User: What surface does this nanobody cover on its target, a universal stress protein family protein from Kribbella?

Target sequence: MRGNDTKDDQNGWFDVAVLVEREVTGTAARRMVELYQMKSAPLRYNLVRSRLATPETEADQLMQKSLERLESLGVEVTGTVTDQEPIEALADLVGVTSSEEAVVVTDRHRVAEMFRRDLASQARTRLDLPLFHLVNR

Starting nanobody: QVQLQESGGGLVQAGGSLRLSCAASGFKVSFLKMGWYRQAPGKEREFVAWIGVSGSTDYADSVKGRFTISRDNAKNTVYLQMNSLKPEDTAVYYCARLPLGGPGSRIYWGQGTQVTVSS

Here is the predicted structure of the unmutated complex.
């Protein structure tokens, strides 16, 4: 249980679980913060990314940049890079954090890829909570 | 598995210095806010310092100007440099990973390292 002097009082936080395909760009970070700017509770964004098919150092570097971009906008952040499949990782994150909502951040995909189930569609099938899809420009 | 291992505590004369280390495994120390807390006998655990993702820092008023928190991302280690130590700094010092969020989330604590400052 938390101590009296900690600023991380769990009561009153609005937690968002964020599945990141590759990174959160500056534009996506601003859009993400704008989604919840009318909330009265302090915001915390819990990011997860699967490293599958990406070298470990590249995944860590992109997570670091993503977290820094969000923190610079005045919100609390946490990050995890995992070997789990993306949707499995997001579901676990939602459970551990008891997140109120979820966000999926993906890169733009070419038209020829439009018939593949994207991460946002997969997440909506697997999870029962409000979910927003943001596409990096 | 998340693990935090503190080291560097000991007995030191008032006015002296110590550097505490917190080696972490199971996560990257740079991916979330990390902190140092301390607990003297018979007192509640209290905040000492934290370091954020971007490298920003904050300190309790009682240690400001004397203590410096830092981290080495390559070694996945957080440090607390303690200068101008006073007898009232005597405590067990704990490295902390702050919670991810939610009701089931917990601060992860290390086992602590004893710092004793004699007059």
């Amino acid at each position: 249980m938390r101590g009296n002097d900690t600023k991380d009082d769990q009561n009153g936080w609005f937690d968002v679980a964020v599945l990141v395909e590759r990174e959160v760009t500056g534009t996506a970070a601003r859009r993400m913060v704008e989604l919840y700017q009318m909330k009265s509770a302090p915001l915390r964004y819990n990011l997860v990314r699967s490293r599958l098919a990406t070298p470990e150092t590249e995944a860590d570097q992109l997570m670091q940049k993503s977290l820094e971009r969000l923190e610079s906008l005045g919100v609390e952040v946490t990050g995890t890079v995992t070997d789990q499949e993306p949707i499995e990782a997001l579901a676990d994150l939602v459970g551990v954090t008891s997140s109120e909502e979820a966000v999926v951040v993906t890169d733009r995909h070419r038209v020829a890829e439009m018939f593949r189930r994207d991460l946002a569609s997969q997440a909506r099938t697997r999870l029962d909570l409000p979910l927003f899809h943001l596409v990096n420009r | 598995q998340v693990q935090l291992q503190e080291s560097g505590g000991g007995l030191v004369q008032a006015g002296g210095s110590l550097r505490l280390s917190c080696a972490a495994s199971g996560f990257k120390v740079s991916f979330l806010k990390m902190g140092w807390y301390r607990q003297a006998p018979g007192k509640e655990r209290e905040f000492v310092a934290w370091i954020g993702v971007s490298g920003s820092t904050d300190y309790a008023d009682s240690v400001k100007g004397r203590f410096t928190i830092s981290r080495d991302n390559a070694k996945n280690t957080v440090y607390l440099q303690m200068n101008s130590l006073k007898p009232e700094d005597t405590a067990v010092y704990y490295c902390a990973r702050l919670p991810l969020g939610g009701p089931g989330s917990r601060i992860y604590w290390g086992q602590g390292t004893q710092v004793t400052v004699s007059s």

Reply: It covers a helix carrying target Asp60, Gln64, Leu67 and Glu71, the neighboring strand from Glu76 to Val81, and a patch around Asp15, Arg44, Asn46 and Thr97. The binder's CDR1 and CDR2 loops lie along the helix and strand, while CDR3 reaches toward the patch. Numbering is sequential along each chain and follows no antibody scheme. All structures and binding changes here are computed, not measured.

User: What is the expected affinity change for the variant with binder Ser54 to Val, Leu100 to Gln and Gly102 to Tyr?

Reply: A large decrease. Originally, Ser54 hydrogen-bonds to target Glu71, Leu100 rests against target Thr78, and the Gly102 backbone bonds to target Asp15 and Thr97. The variant cannot be placed reliably, so its contacts are unknown. Losing a hydroxyl, making a hydrophobic contact polar or crowding a glycine site could each hurt. The starting design remains the template, the best so far and the basis for the next variant.

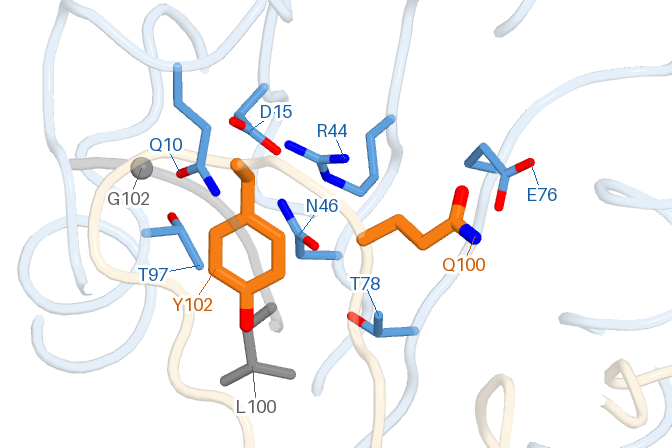
Gly102 to Tyr and Leu100 to Gln, with old side chains gray, new ones orange and target residues, including Asp15, Arg44, Thr78 and Thr97, blue. These views use one predicted model apiece and draw its polar contacts as dashes; the text counts only contacts that most of the models share.

User: Would Gly52 to Arg make the binder better?

Reply: Probably, yes, by a wide predicted margin. Glycine at this CDR2 position only grazes target Glu71. Arginine lies against that residue and forms salt bridges with it and target Glu76, so a long, positive side chain appears to suit this acidic spot. This variant becomes the template.

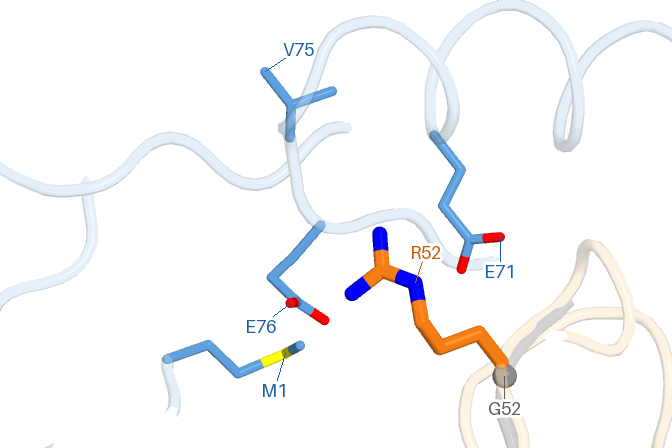
Gly52 to Arg, with target Glu71, Val75 and Glu76.

User: Does Phe31 to Leu reduce the binder's affinity for the target?

Reply: Yes, predicted affinity falls sharply. Phe31 in CDR1 sits between helix and strand, against target Asp60, Met63, Gln64, Leu67, Gly79 and Val81. Leucine keeps the backbone hydrogen bond to Gly79 but no longer reaches Asp60 or Val81, and binder Ser30 and Val53 lose their hydrogen bonds to target Gln64. It probably underfills the site, and a new salt bridge from binder Lys28 to target Glu56 does not compensate.

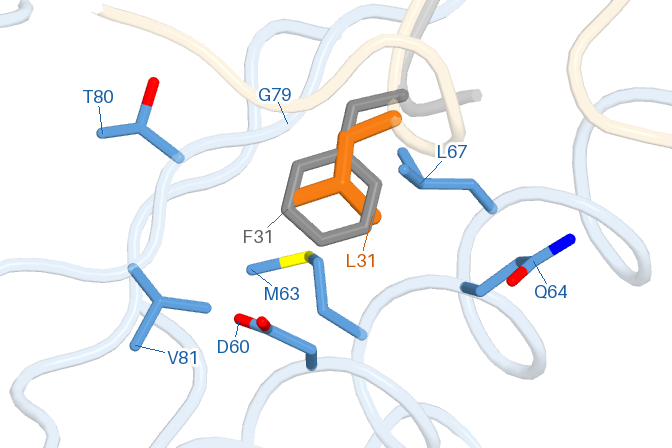
Phe31 to Leu, with target Met63, Gln64, Leu67 and Val81.

User: What is the expected binding outcome of Ser30 to Lys?

Reply: Probably diminished binding. Ser30 hydrogen-bonds to target Gln64 through both backbone and side chain. Lysine leans on Gln64 without those bonds and forms a salt bridge with target Asp60, while binder Val53 loses its hold on target Gln64 and Val77. The small residue's hydrogen bonds seem worth more than the added charge pairing.

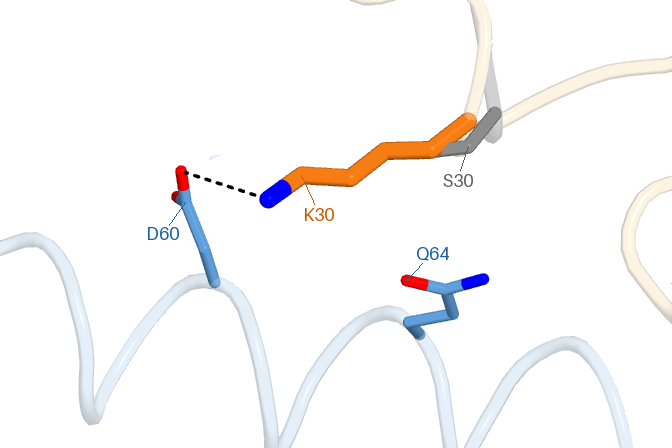
Ser30 to Lys, with target Asp60 and Gln64.

User: What affinity change is expected from Leu32 to Val with Leu98 to Lys?

Reply: None to speak of. Leu32 rests on target Thr78, which the shorter valine hardly reaches. Binder position 98 only brushes acidic target residues such as Glu76, whether it is leucine or lysine, so the new charge finds no firm partner. Neither mutation is kept.

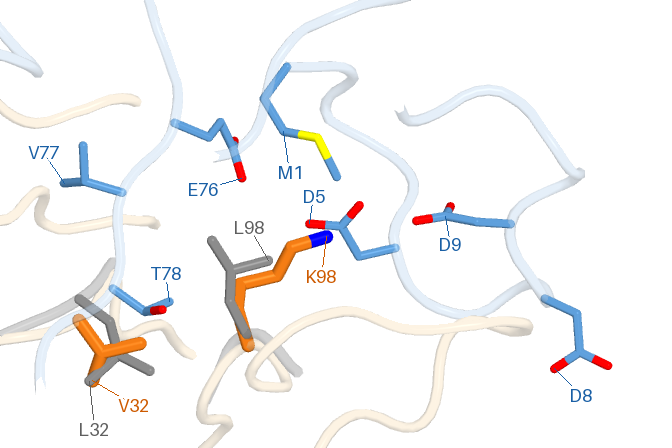
Leu98 to Lys and Leu32 to Val, with target Asp5, Asp8, Asp9, Glu76 and Thr78.

User: Would Trp50 to His with Pro103 to Asn improve the binder?

Reply: Probably not; predicted binding looks unchanged. Histidine gives up the contact that Trp50 makes with target Asp8, and asparagine only skims target Ser98, where Pro103 sits more closely. The binder shifts its position, and these contacts appear dispensable. The template stays as it is.

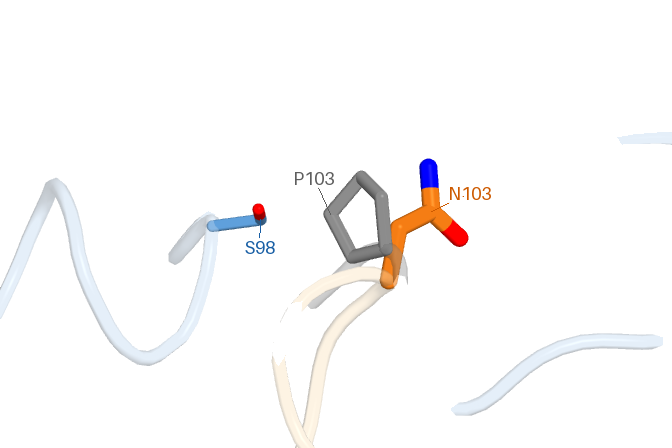
Pro103 to Asn, with target Ser98.

User: Does Phe31 to Trp reduce affinity?

Reply: Yes, modelled affinity drops steeply. Tryptophan keeps most of phenylalanine's neighbors and adds target Thr80, but loses contact with target Gln64. The binder moves, and its Ser30 backbone no longer bonds to Gln64. With leucine also faring poorly, the site seems to need a particular shape as well as a hydrophobic group.

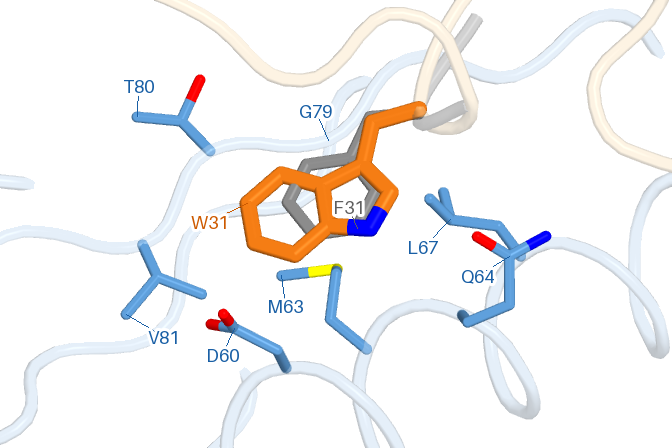
Phe31 to Trp, with target Met63, Gln64, Leu67 and Thr80.

User: What binding outcome is expected from Phe31 to Gln, Asp58 to Arg and Gly101 to Phe?

Reply: Probably much weaker binding. In the template, Asp58 has no stable target contact, and Gly101 lies lightly against the patch around target Arg44 and Thr97. No dependable arrangement emerges for the variant. Replacing the Phe31 ring with a polar amide is a plausible cause, but its effect cannot be separated from the other mutations.

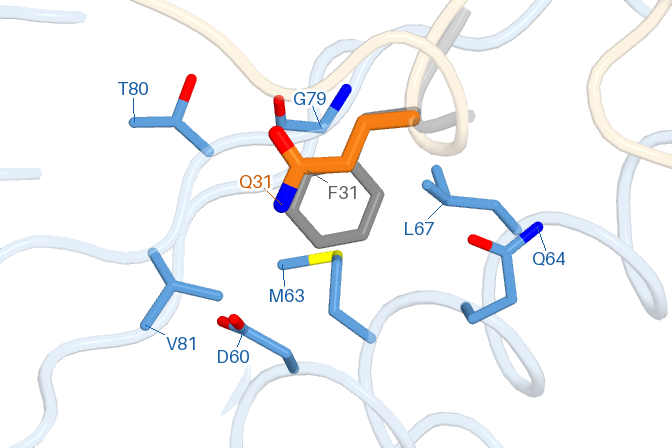
Phe31 to Gln, with the variant laid onto the template's pose beside target Met63, Leu67 and Val81.

User: What is the expected affinity change for Arg52 to Gly with Gly104 to Asp?

Reply: A decrease. The salt bridges from Arg52 to target Glu71 and Glu76 disappear, and the binder shifts. Binder position 104 has no lasting contact before or after, which makes the loss of arginine the likelier cause.

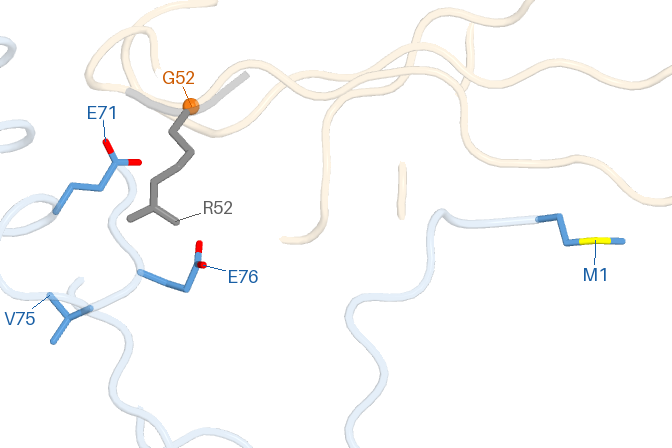
Arg52 to Gly, with target Glu71, Val75 and Glu76.

User: Would Leu32 to Asn, Arg52 to His and Ser54 to His make the binder better?

Reply: Probably not; the prediction looks worse. In a shifted pose, His52 still touches target Glu71 but forms no salt bridges, as fits a shorter, mostly neutral side chain. Asn32 largely lets go of target Thr78. His54 preserves serine's hydrogen bonds to Glu71 and adds packing against it and target Glu68, apparently too little to offset the losses.

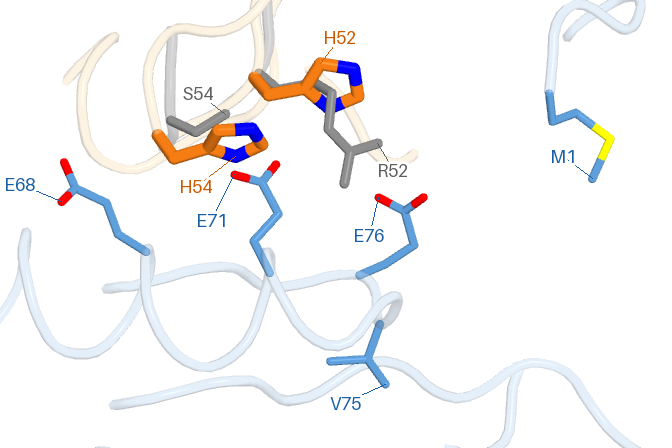
Ser54 to His and Arg52 to His, with target Glu68, Glu71 and Glu76.

User: Does Leu100 to Phe reduce affinity?

Reply: No, predicted affinity seems steady. Both side chains lie against target Thr78 and Thr97, and the variant adds a backbone hydrogen bond to target Arg44. This CDR3 site appears to accept a larger hydrophobic group without rewarding it, so the template keeps leucine.

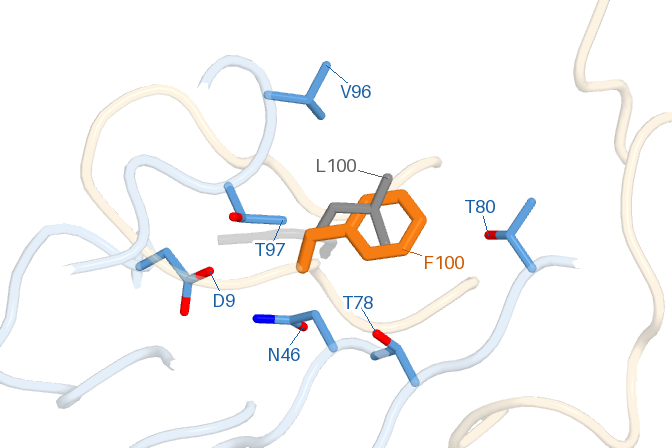
Leu100 to Phe, with target Asn46, Thr78 and Thr97.

User: What is the expected binding outcome of Arg52 to Gly, Val53 to Ile and Arg106 to Tyr?

Reply: Probably greatly diminished binding. The Arg52 salt bridges are lost again. Ile53 retains valine's contacts with target Leu67 and Val77, but the binder moves, and the backbones of its residues 30 and 53 stop bonding to target Gln64. Neither residue at binder position 106 has a steady partner. Extra bulk at 53 may compound the loss of Arg52, though this variant does not isolate it.

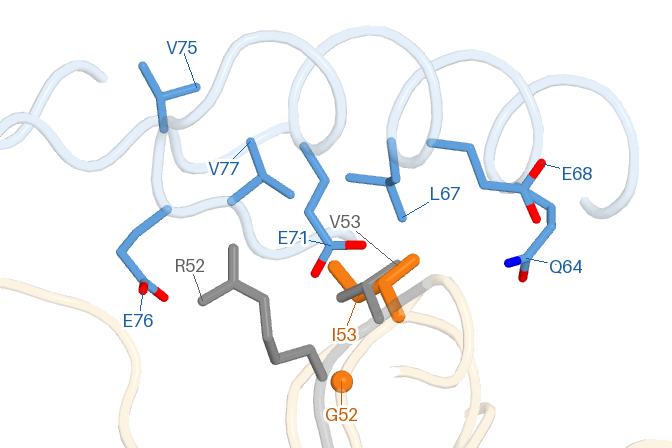
Val53 to Ile and Arg52 to Gly, with target Gln64, Leu67, Glu71, Glu76 and Val77.

User: What affinity change is expected for Pro103 to Gly with Arg106 to Asn?

Reply: Essentially none. Pro103 rests on target Ser98, whereas glycine just brushes target Gly12 in a shifted pose. Binder position 106 remains unengaged, and binder Leu100 leaves target Thr78. CDR3 seems able to rearrange at little cost, and the template is unchanged.

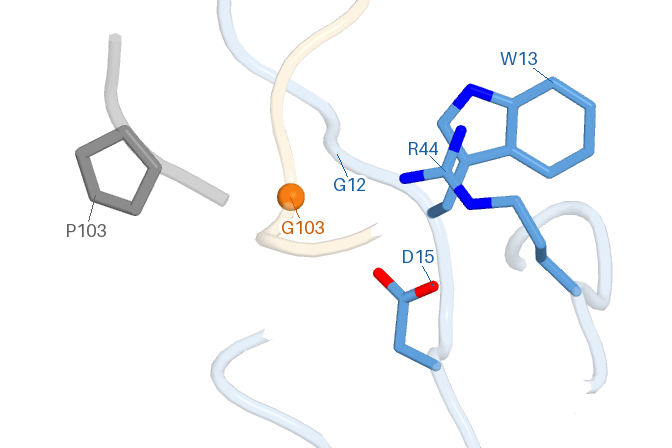
Pro103 to Gly, with the old binder laid onto the new pose near target Gly12, Trp13, Asp15 and Arg44.

User: Would Asp58 to Met with Ile107 to Leu make the binder better?

Reply: Probably, yes; predicted binding improves. The contacts do not explain why. Binder position 58 has no consistent target contact in either form, and Leu107 loses isoleucine's contact with target Asp8. Binder Val53 and Leu100 also come away from target Val77 and Thr78, respectively. Both mutations enter the template.

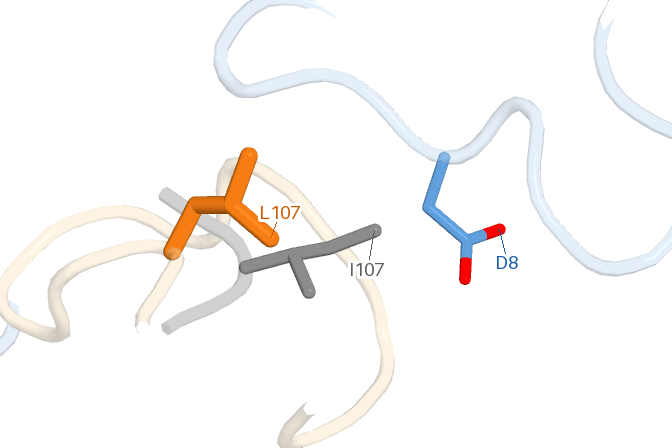
Ile107 to Leu, with target Asp8.

User: Does Phe31 to Thr reduce affinity?

Reply: Yes, computed affinity decreases greatly, and the variant has no trustworthy bound position. A small, polar, branched side chain presumably cannot fill the space that phenylalanine occupies among target Met63, Leu67 and Val81.

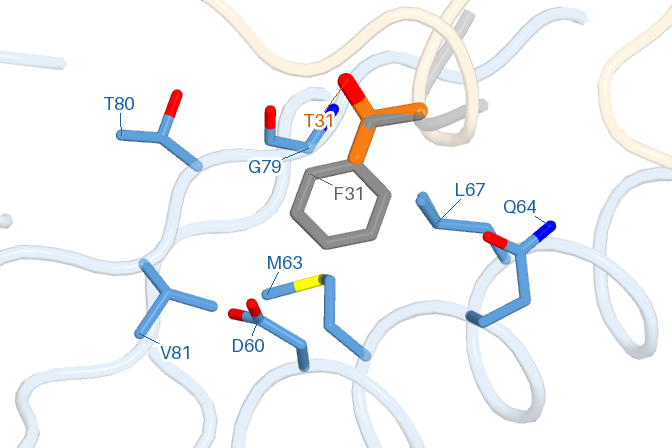
Phe31 to Thr, with the variant laid onto the template's pose beside target Met63, Leu67 and Val81.

User: What is the expected binding outcome of Pro99 to Gly, Pro103 to Gly and Leu107 to Ile?

Reply: Probably improved binding. The mutated residues themselves touch little: Gly99 gives up proline's packing against target Trp13 and Glu76, Gly103 loses already faint contacts, and Ile107 grazes target Asp5 and Thr6. However, the binder settles differently. Its Arg106 gains a salt bridge with target Asp15, and its Val53 and Leu100 regain target Val77 and Thr78. Removing rigid prolines may let CDR3 fit better, although no single mutation can take the credit. This variant becomes the template.

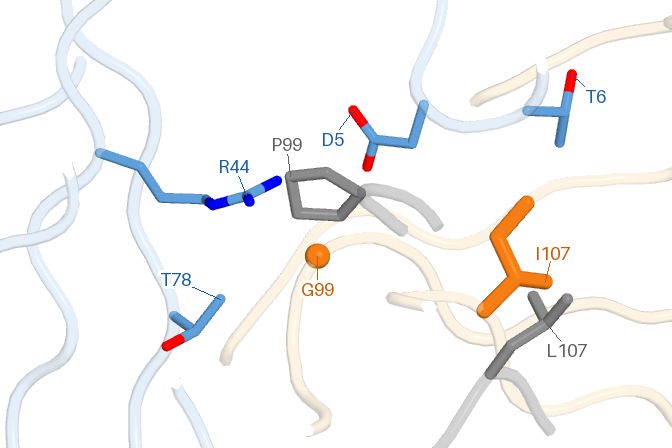
Pro99 to Gly and Leu107 to Ile, with the old binder laid onto the new pose near target Asp5, Thr6, Arg44 and Thr78.

User: What is the expected affinity change for Ser54 to Asn, Gly104 to Gln and Ile107 to Arg?

Reply: A large decrease. Asn54 keeps the backbone hydrogen bond to target Glu71 but lacks the one from serine's hydroxyl. Gln104 loses glycine's backbone bond to target Gln10, Arg107 finds no stable partner, and binder Val53 parts from target Glu68. The missing hydroxyl bond may matter, but the cost could be shared among the mutations.

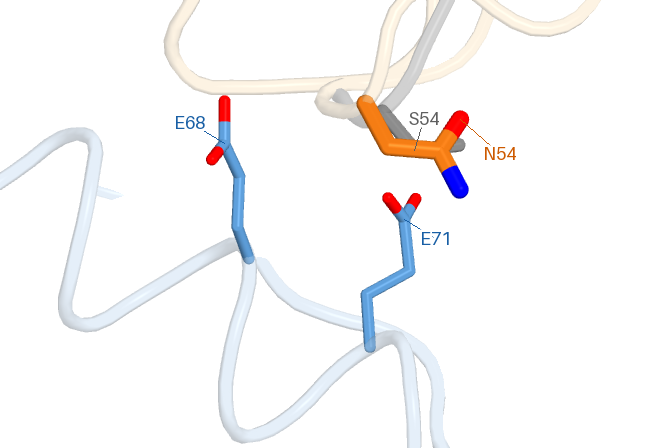
Ser54 to Asn, with target Glu68 and Glu71.

User: Would Gly104 to Asp alone make the binder better?

Reply: Probably not; modelled binding looks unchanged. The backbone bond from Gly104 to target Gln10 goes, while binder Gly99 gains one to target Arg44. The Gln10 contact thus seems replaceable. This also supports blaming the earlier decline with Asp104 on the loss of Arg52, although the templates differ. The mutation is not kept.

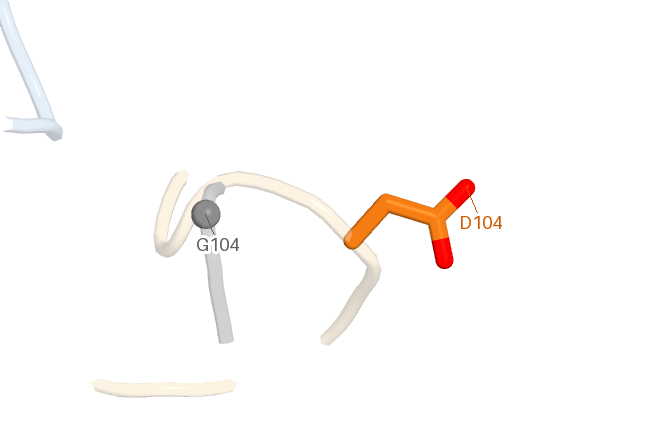
Gly104 to Asp, with the old binder laid onto the new pose and no target residue close enough to draw.

User: Which design comes out best overall?

Reply: The template carrying Gly52 to Arg, Asp58 to Met, Pro99 to Gly and Pro103 to Gly, with position 107 back at isoleucine. It is predicted to bind far better than the starting design, and its interface is modelled with confidence.

Final sequence: QVQLQESGGGLVQAGGSLRLSCAASGFKVSFLKMGWYRQAPGKEREFVAWIRVSGSTMYADSVKGRFTISRDNAKNTVYLQMNSLKPEDTAVYYCARLGLGGGGSRIYWGQGTQVTVSS

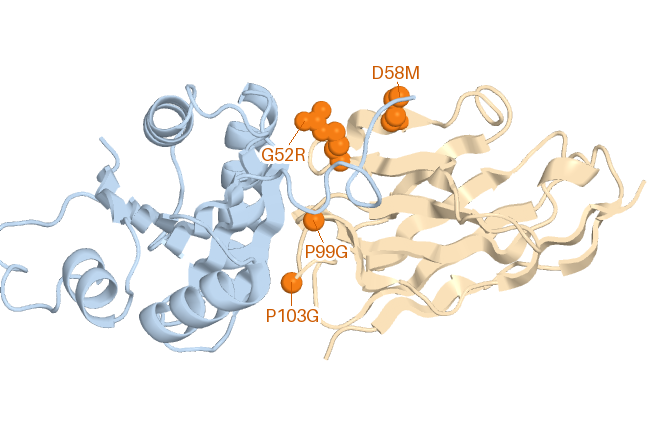
The whole final complex, with the target pale blue, the binder pale orange and side chains that differ from the start as orange spheres.

User: What does this target want from a binder?

Reply: The predictions favor phenylalanine at binder position 31, fitted between the target's helix and strand, and arginine at 52, whose salt bridge to target Glu71 persists in the best design. Around these they favor small hydrogen-bonding residues, Ser30 facing target Gln64 and, less certainly, Ser54 facing target Glu71. Binder Val53 supplies a compact hydrophobic contact with target Leu67 and Val77. Binder Lys28 and Lys33 pair with target Asp60 and Glu76, though no variant tests them.

In CDR3, leucine or phenylalanine serves at 100. Glycines at 99 and 103 are favored as part of a combination that brings binder Arg106 to target Asp15. Met58 also arrives in a favorable combination, but has no evident interface role.

The predictions argue against making binder position 31 smaller, larger or polar, removing the positive charge at 52, and trading hydrogen bonds to target Gln64 for extra salt bridges.